# A nanobody against immunity protein 8

A glycine sits in a helix at the centre of this binding site, and with no side chain to cover it, its backbone lies open to a binder. The target is immunity protein 8 of a polymorphic toxin system from Thermomonosporaceae, possibly a single domain of it. All structures and binding effects here are model predictions, so experiments might show something different.

Target sequence: MNEAVLIEVTVLWAEHLGAPWPEELYRVDDRDGDVVEIDGAMAGCISTYVQDRGVLDAKRSRILQACARDLQKILPHLHGEGAQYIRRLIRMAELIGRPEDAVTSSS

Starting nanobody: QLQLVESGGGLVQAGGSMRLSCAASGTSDIYWFGWHRQAPGKQRELVAKIFFGFPGYDDSVKGRFTISRDNTKNTVYLQMNSLKVEDTAVYYCAAFVWENPDKLYWGQGTQVTVSS

Predicted starting complex, target first:
């Protein structure tokens, strides 16, 4: 069990739950997907990971990573609080997708 | 398997108020509700959402509309005050469920008509 990863995701998740919905995310072009729907889908996956103390089934893991890839396409068009909101989601997806017990020597 | 049924729509004069309800039936645990609207000739747009009790609003309705959830039921409400003619639309309830977070469920819609 990678307790450090679970703790970091849990802290980021608590921060995310308290964050206001940034207005610029309501105006993002729908060619890159609906950010509202992506946020809702990712929230379901991340909350499951936290509730199950660092365990995520294969289906939700695939959904989470697909959502994160879509957000990476949107991020360059965002600034300020919108970019911070999206970076936090992407960061949580990266942490959850990290192989268990991996010792990283690269970024 | 989740069914969403909207109610409370109808005709109202500008400046008036109306409350929409959306009842969810089925065995699913809902973590996200949204109210969308679609005016004639326009794209469907999100006007309010609630995620674990954290509401969000489109600028066009902020301060006038309030989304709320009954914690003892799978029911979400949209209180609409200071209604304007441009609020005229079909209003749709939408939800994400815990079991299938990649699927957004939709209701059938309820007509809201604001007359001047």

Numbering is sequential along each chain, with no antibody scheme. Every swap is in the binder. Each mutant is made from and compared with the reference, the best design so far, which is initially the starting nanobody.

## The central helix and its surroundings

Binder Tyr31 hydrogen-bonds to the backbone of target Gly40 and lies against Gly40 and Gly44, while binder Lys49 touches target Trp21 and forms a salt bridge with Asp39. What does Y31L + K49I do?

Predicted affinity decreases sharply, and the binder cannot be placed reliably. Neither aliphatic replacement can make the original polar bond, though the cost of each swap is unresolved.

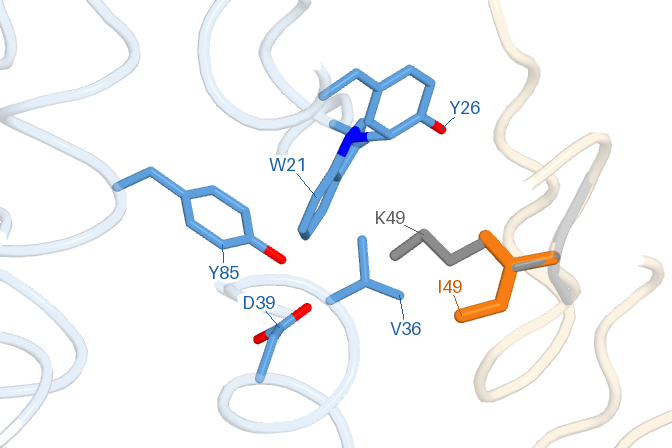
K49I is laid onto the reference pose near target Trp21 and Asp39, with the old side chain gray, the new one orange and target residues blue. The close-ups each come from a single predicted structure, whose polar contacts are dashed; the text goes by what most predictions agree on, which may be fewer bonds.

In the binder's CDR3, Asp102 rests against target Ile63. How does D102W fare?

It comes out far behind in the prediction, with no dependable binding geometry. Tryptophan can pair well with isoleucine, but may be too bulky here.

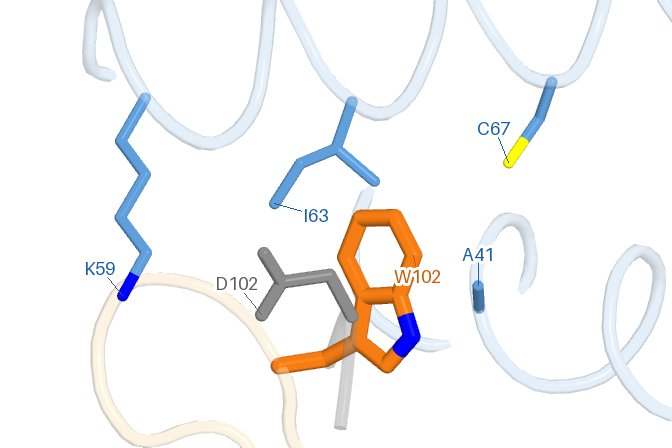
D102W is laid onto the reference pose near target Lys59 and Ile63.

Binder Phe54, in CDR2, only grazes target Leu17. What follows from F54L?

The prediction is essentially level, and the reference stays. Leucine grazes the same residue, suggesting that this marginal contact does not need a ring.

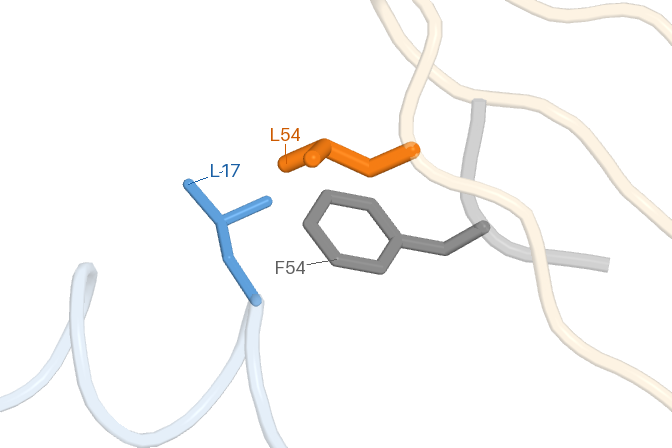
F54L is shown beside target Leu17.

Y31F removes only the hydroxyl from the tyrosine bonded to target Gly40. How does the design respond?

It underperforms badly in silico, and its placement becomes uncertain. Since the ring remains, the lost backbone hydrogen bond is the likely cause.

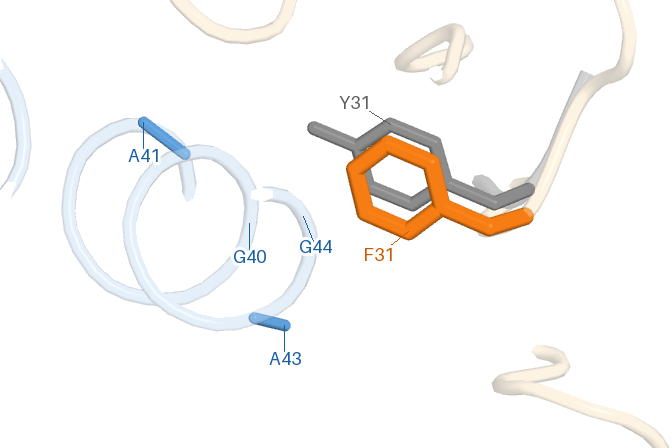
Y31F is shown with target Gly40, Ala43 and Gly44.

Next door, binder Trp32 leans on target Val36. What is the effect of W32E?

The mutant is far inferior by the score and yields no trustworthy complex. A charged carboxylate is probably a poor substitute for a broad ring against nonpolar valine.

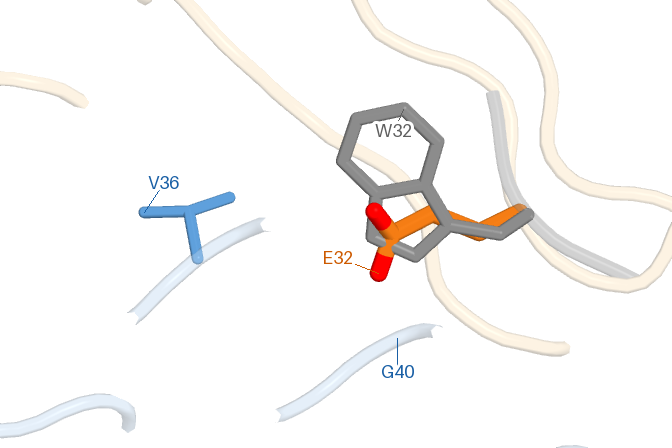
W32E is laid onto the reference pose near target Val36 and Gly40.

Binder Gly56 brushes target Tyr26, and binder Phe96 covers target Glu37, Gly40 and Ala41. Where does G56M + F96R land?

It lands far behind in the prediction, without a settled pose. Arginine could pair with target Glu37, but may cover the helix less well than phenylalanine. The methionine could also be responsible.

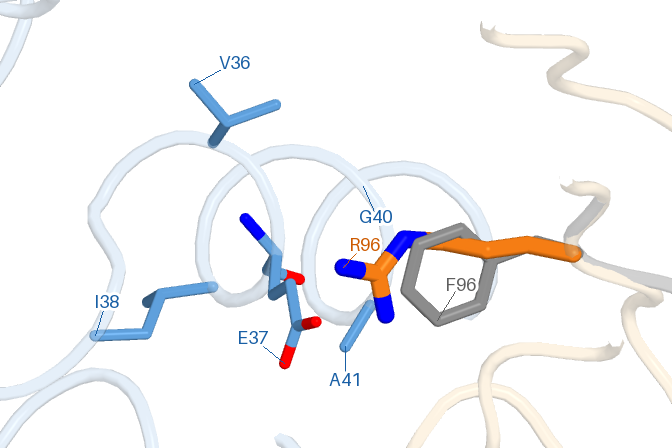
F96R is laid onto the reference pose near target Glu37, Gly40 and Ala41.

## CDR1 at the glycine patch

Y31Q puts a flexible amide in place of the tyrosine lying on target Gly40 and Gly44. What happens?

Predicted affinity decreases steeply, and the contacts cannot be read with confidence. Glutamine can donate a hydrogen bond, but presumably lacks the flat surface that suits a glycine patch.

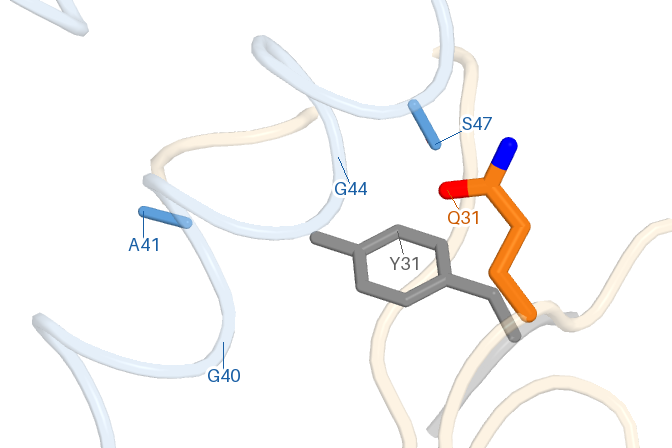
Y31Q is shown with target Gly40, Gly44 and Ser47.

Y31W trades that tyrosine, and its bond to target Gly40, for a larger ring system. How does it compare?

It underperforms in silico, plainly but less severely than phenylalanine or glutamine. The pose is uncertain, so it is only a guess that a ring bearing a donor partly imitates tyrosine.

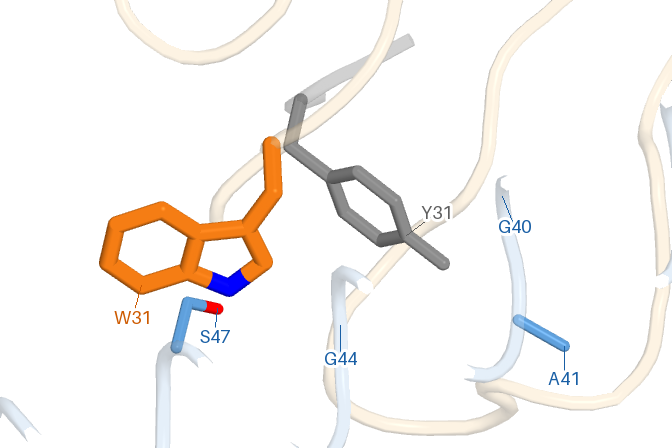
Y31W is shown with target Gly40, Gly44 and Ser47.

What about Y31N, a short amide in place of the ring on target Gly40 and Gly44?

This mutant is much inferior by the score, with no clear docking position. Asparagine probably supplies neither tyrosine's reach nor its packing surface.

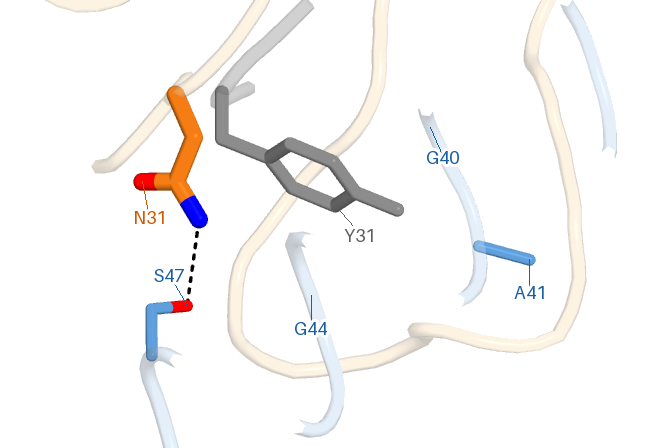
Y31N is shown with target Gly40, Ala41 and Gly44.

## CDR3 and CDR2 around target Ser47

Binder Trp98 lies against target Ser47, and its backbone hydrogen-bonds to target Arg60. What does W98Q bring?

Predicted affinity increases greatly, and this mutant becomes the reference. Gln98 keeps the backbone bond and adds a hydrogen bond to target Thr48. Binder Phe52 now meets target Ser47, while binder Glu99 and Pro101 lose their contacts with target Arg60. A slim polar side chain seems to suit this hydroxyl-bearing stretch, and may leave room for Phe52.

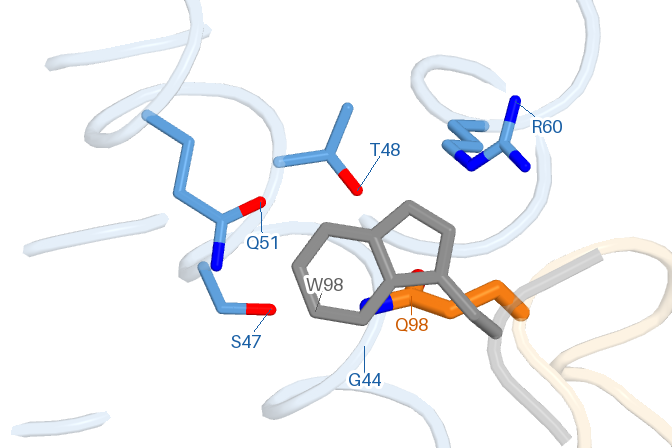
W98Q is shown with target Ser47, Thr48 and Arg60.

Binder Phe52 now sits against target Trp13 and Ser47. How does F52V turn out?

It comes out behind in the prediction. Valine makes no lasting contact with the target, probably because it is too short.

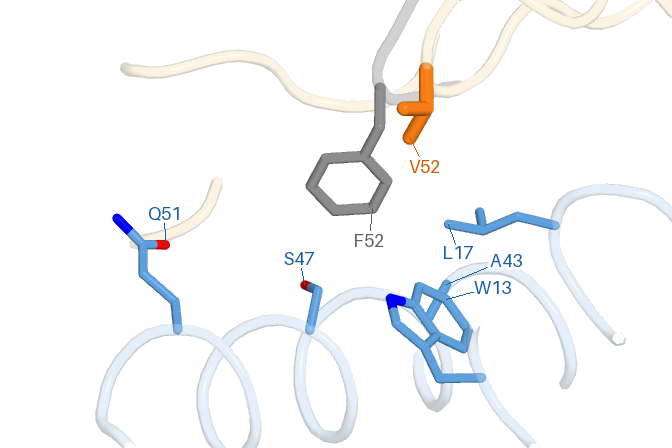
F52V is shown with target Trp13, Leu17 and Ser47.

Binder Tyr57 has no consistent partner, while binder Asp102 touches target Ile63. What comes of Y57F + D102G?

The pair is inferior by the score. Gly102 only skims target Ala41 and Ile63. Target Tyr26 gains hydrogen bonds with the backbone of binder Phe57 and Asp58, plus contact with binder Leu46, and binder Asp59 meets target Glu23. Lost packing or a looser CDR3 may outweigh these gains, but neither swap is tested alone.

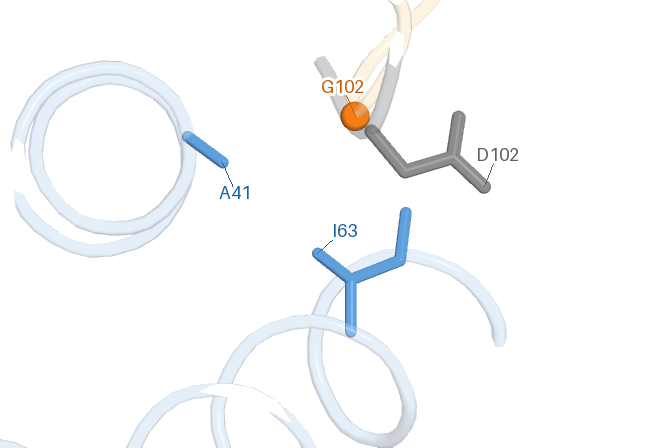
D102G is shown with target Ala41 and Ile63.

## The nonpolar patch and the interface edges

Binder Tyr31 bonds to target Gly40 and covers Gly44, and binder Phe54 now rests on target Leu17. What does Y31F + F54V do?

It underperforms heavily in silico. Phe31 still covers target Gly44 but lacks the hydrogen bond, and Val54 scarcely reaches target Leu17. The earlier result for Y31F suggests that the missing hydroxyl could suffice, though valine may add to the loss.

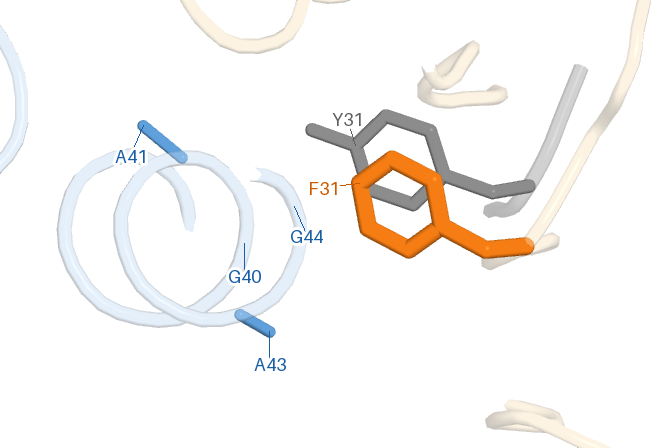
Y31F is shown with target Gly40, Ala43 and Gly44.

Binder Phe51 nestles among target Trp13, Leu17 and Ala43. How does F51M fare?

It comes out ahead in the prediction and becomes the reference. Of those partners, Met51 keeps only Ala43, while binder Leu46 gains contact with target Tyr26. A flexible chain may let the binder settle differently, but the contacts do not fully explain the gain.

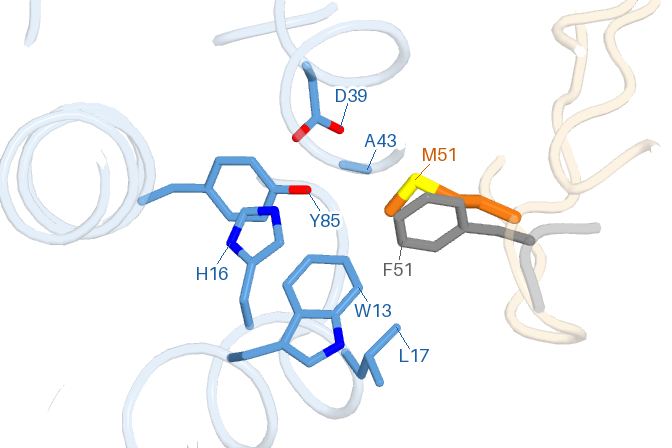
F51M is shown with target Trp13, Leu17 and Ala43.

Binder Asp102 still touches target Ile63. What is the result of D102Y?

Predicted affinity decreases by a wide margin. Tyr102 contacts target Ile63 and Lys59 and hydrogen-bonds to the lysine, which loses its bond to binder Asn100. The ring may disturb the loop, or the negative charge near that lysine may matter.

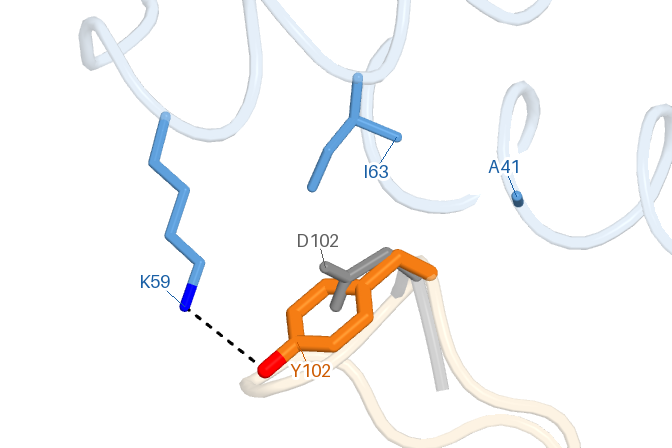
D102Y is shown with target Lys59 and Ile63.

Binder Met51 touches target Ala43, and binder Gly56 lightly brushes target Tyr26. Where does M51L + G56K stand?

It outperforms the reference in silico, and both swaps are carried forward. Leu51 contacts target Leu17 and Ala43. Lys56 lies along target Trp21 and hydrogen-bonds to the backbone of target Gly18 and Ala19, plausibly anchoring CDR2. Binder Lys49 and Asp58 gain hydrogen bonds to target Tyr85 and Trp21, respectively, while binder Phe52 and Pro101 lose touch with target Leu17 and Cys45. This comparison alone cannot divide the credit.

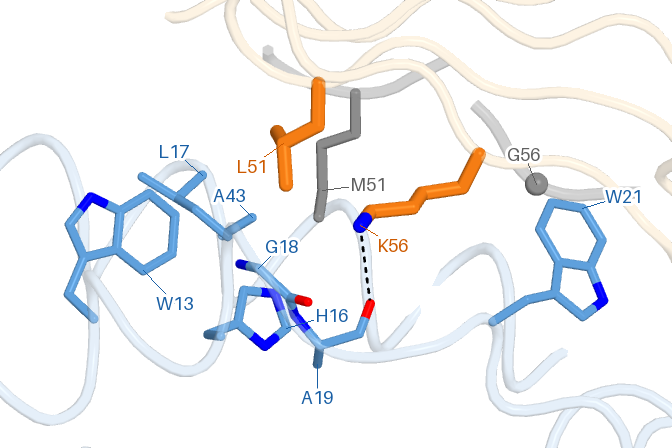
M51L + G56K is shown with target Leu17, Gly18, Ala19, Trp21 and Ala43.

Binder Tyr31, still bonded to target Gly40, now lies over target Ala43 and Gly44. What follows from Y31P?

The mutant falls far behind in the prediction, and no reliable arrangement emerges. Proline has neither an aromatic ring nor a donor, and may also distort CDR1.

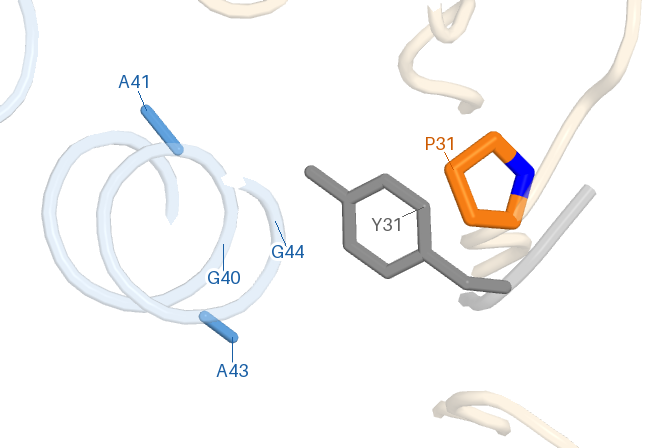
Y31P is shown with target Gly40, Ala43 and Gly44.

Binder Leu51 contacts target Leu17 and Ala43. What happens when L51F restores the ring?

The two designs are about even by the score, so leucine stays. Phe51 meets target His16 and Leu17, and binder Phe52 regains Leu17, but binder Lys56 loses its bond to target Gly18. These changes may offset one another. Because this mutant differs from the earlier W98Q reference only by G56K, the lysine appears useful in its own right.

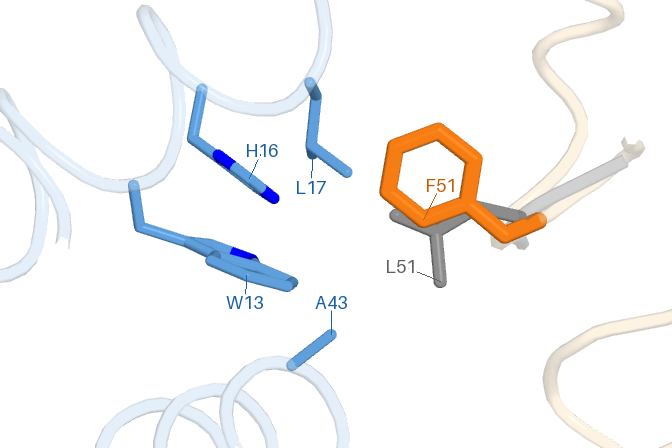
L51F is shown with target His16, Leu17 and Ala43.

## The whole interface

The best design carries F51L + G56K + W98Q. It is far superior to the start by the score, and its interface is modelled with confidence.

Its sequence: QLQLVESGGGLVQAGGSMRLSCAASGTSDIYWFGWHRQAPGKQRELVAKILFGFPKYDDSVKGRFTISRDNTKNTVYLQMNSLKVEDTAVYYCAAFVQENPDKLYWGQGTQVTVSS

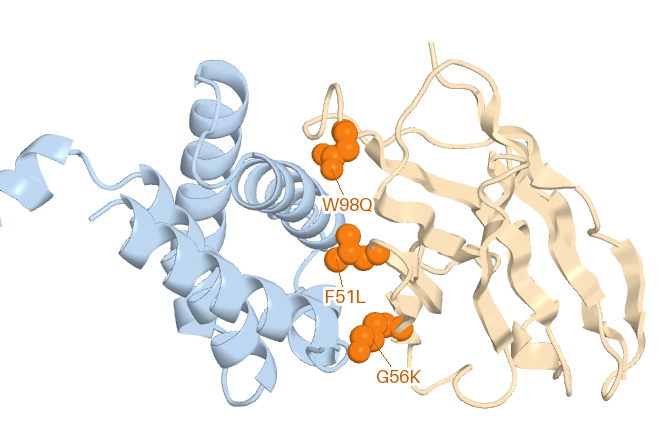
The whole complex shows the target in pale blue and the binder in pale orange, with the side chains from F51L + G56K + W98Q as orange spheres.

The predictions favor a binder that covers the target's central helix with aromatic rings. Position 31 calls for tyrosine, apparently for both its flat ring and its hydroxyl bonded to target Gly40. Binder Trp32 on target Val36 and binder Phe52 on target Trp13 and Ser47 are also favored. Binder Phe96 and the salt bridge from binder Lys49 to target Asp39 look worth keeping, although each is changed only within a pair of swaps.

Around that core, the predictions prefer polar side chains that reach a partner: glutamine at 98 for target Ser47 and Thr48, and lysine at 56 for the target backbone at Gly18 and Ala19. Position 51 accepts several nonpolar side chains, and 54 tolerates leucine in the starting design. The swaps to avoid in these models are those that replace Tyr31, put an acid at 32, shorten Phe52 or set a bulky ring in place of Asp102.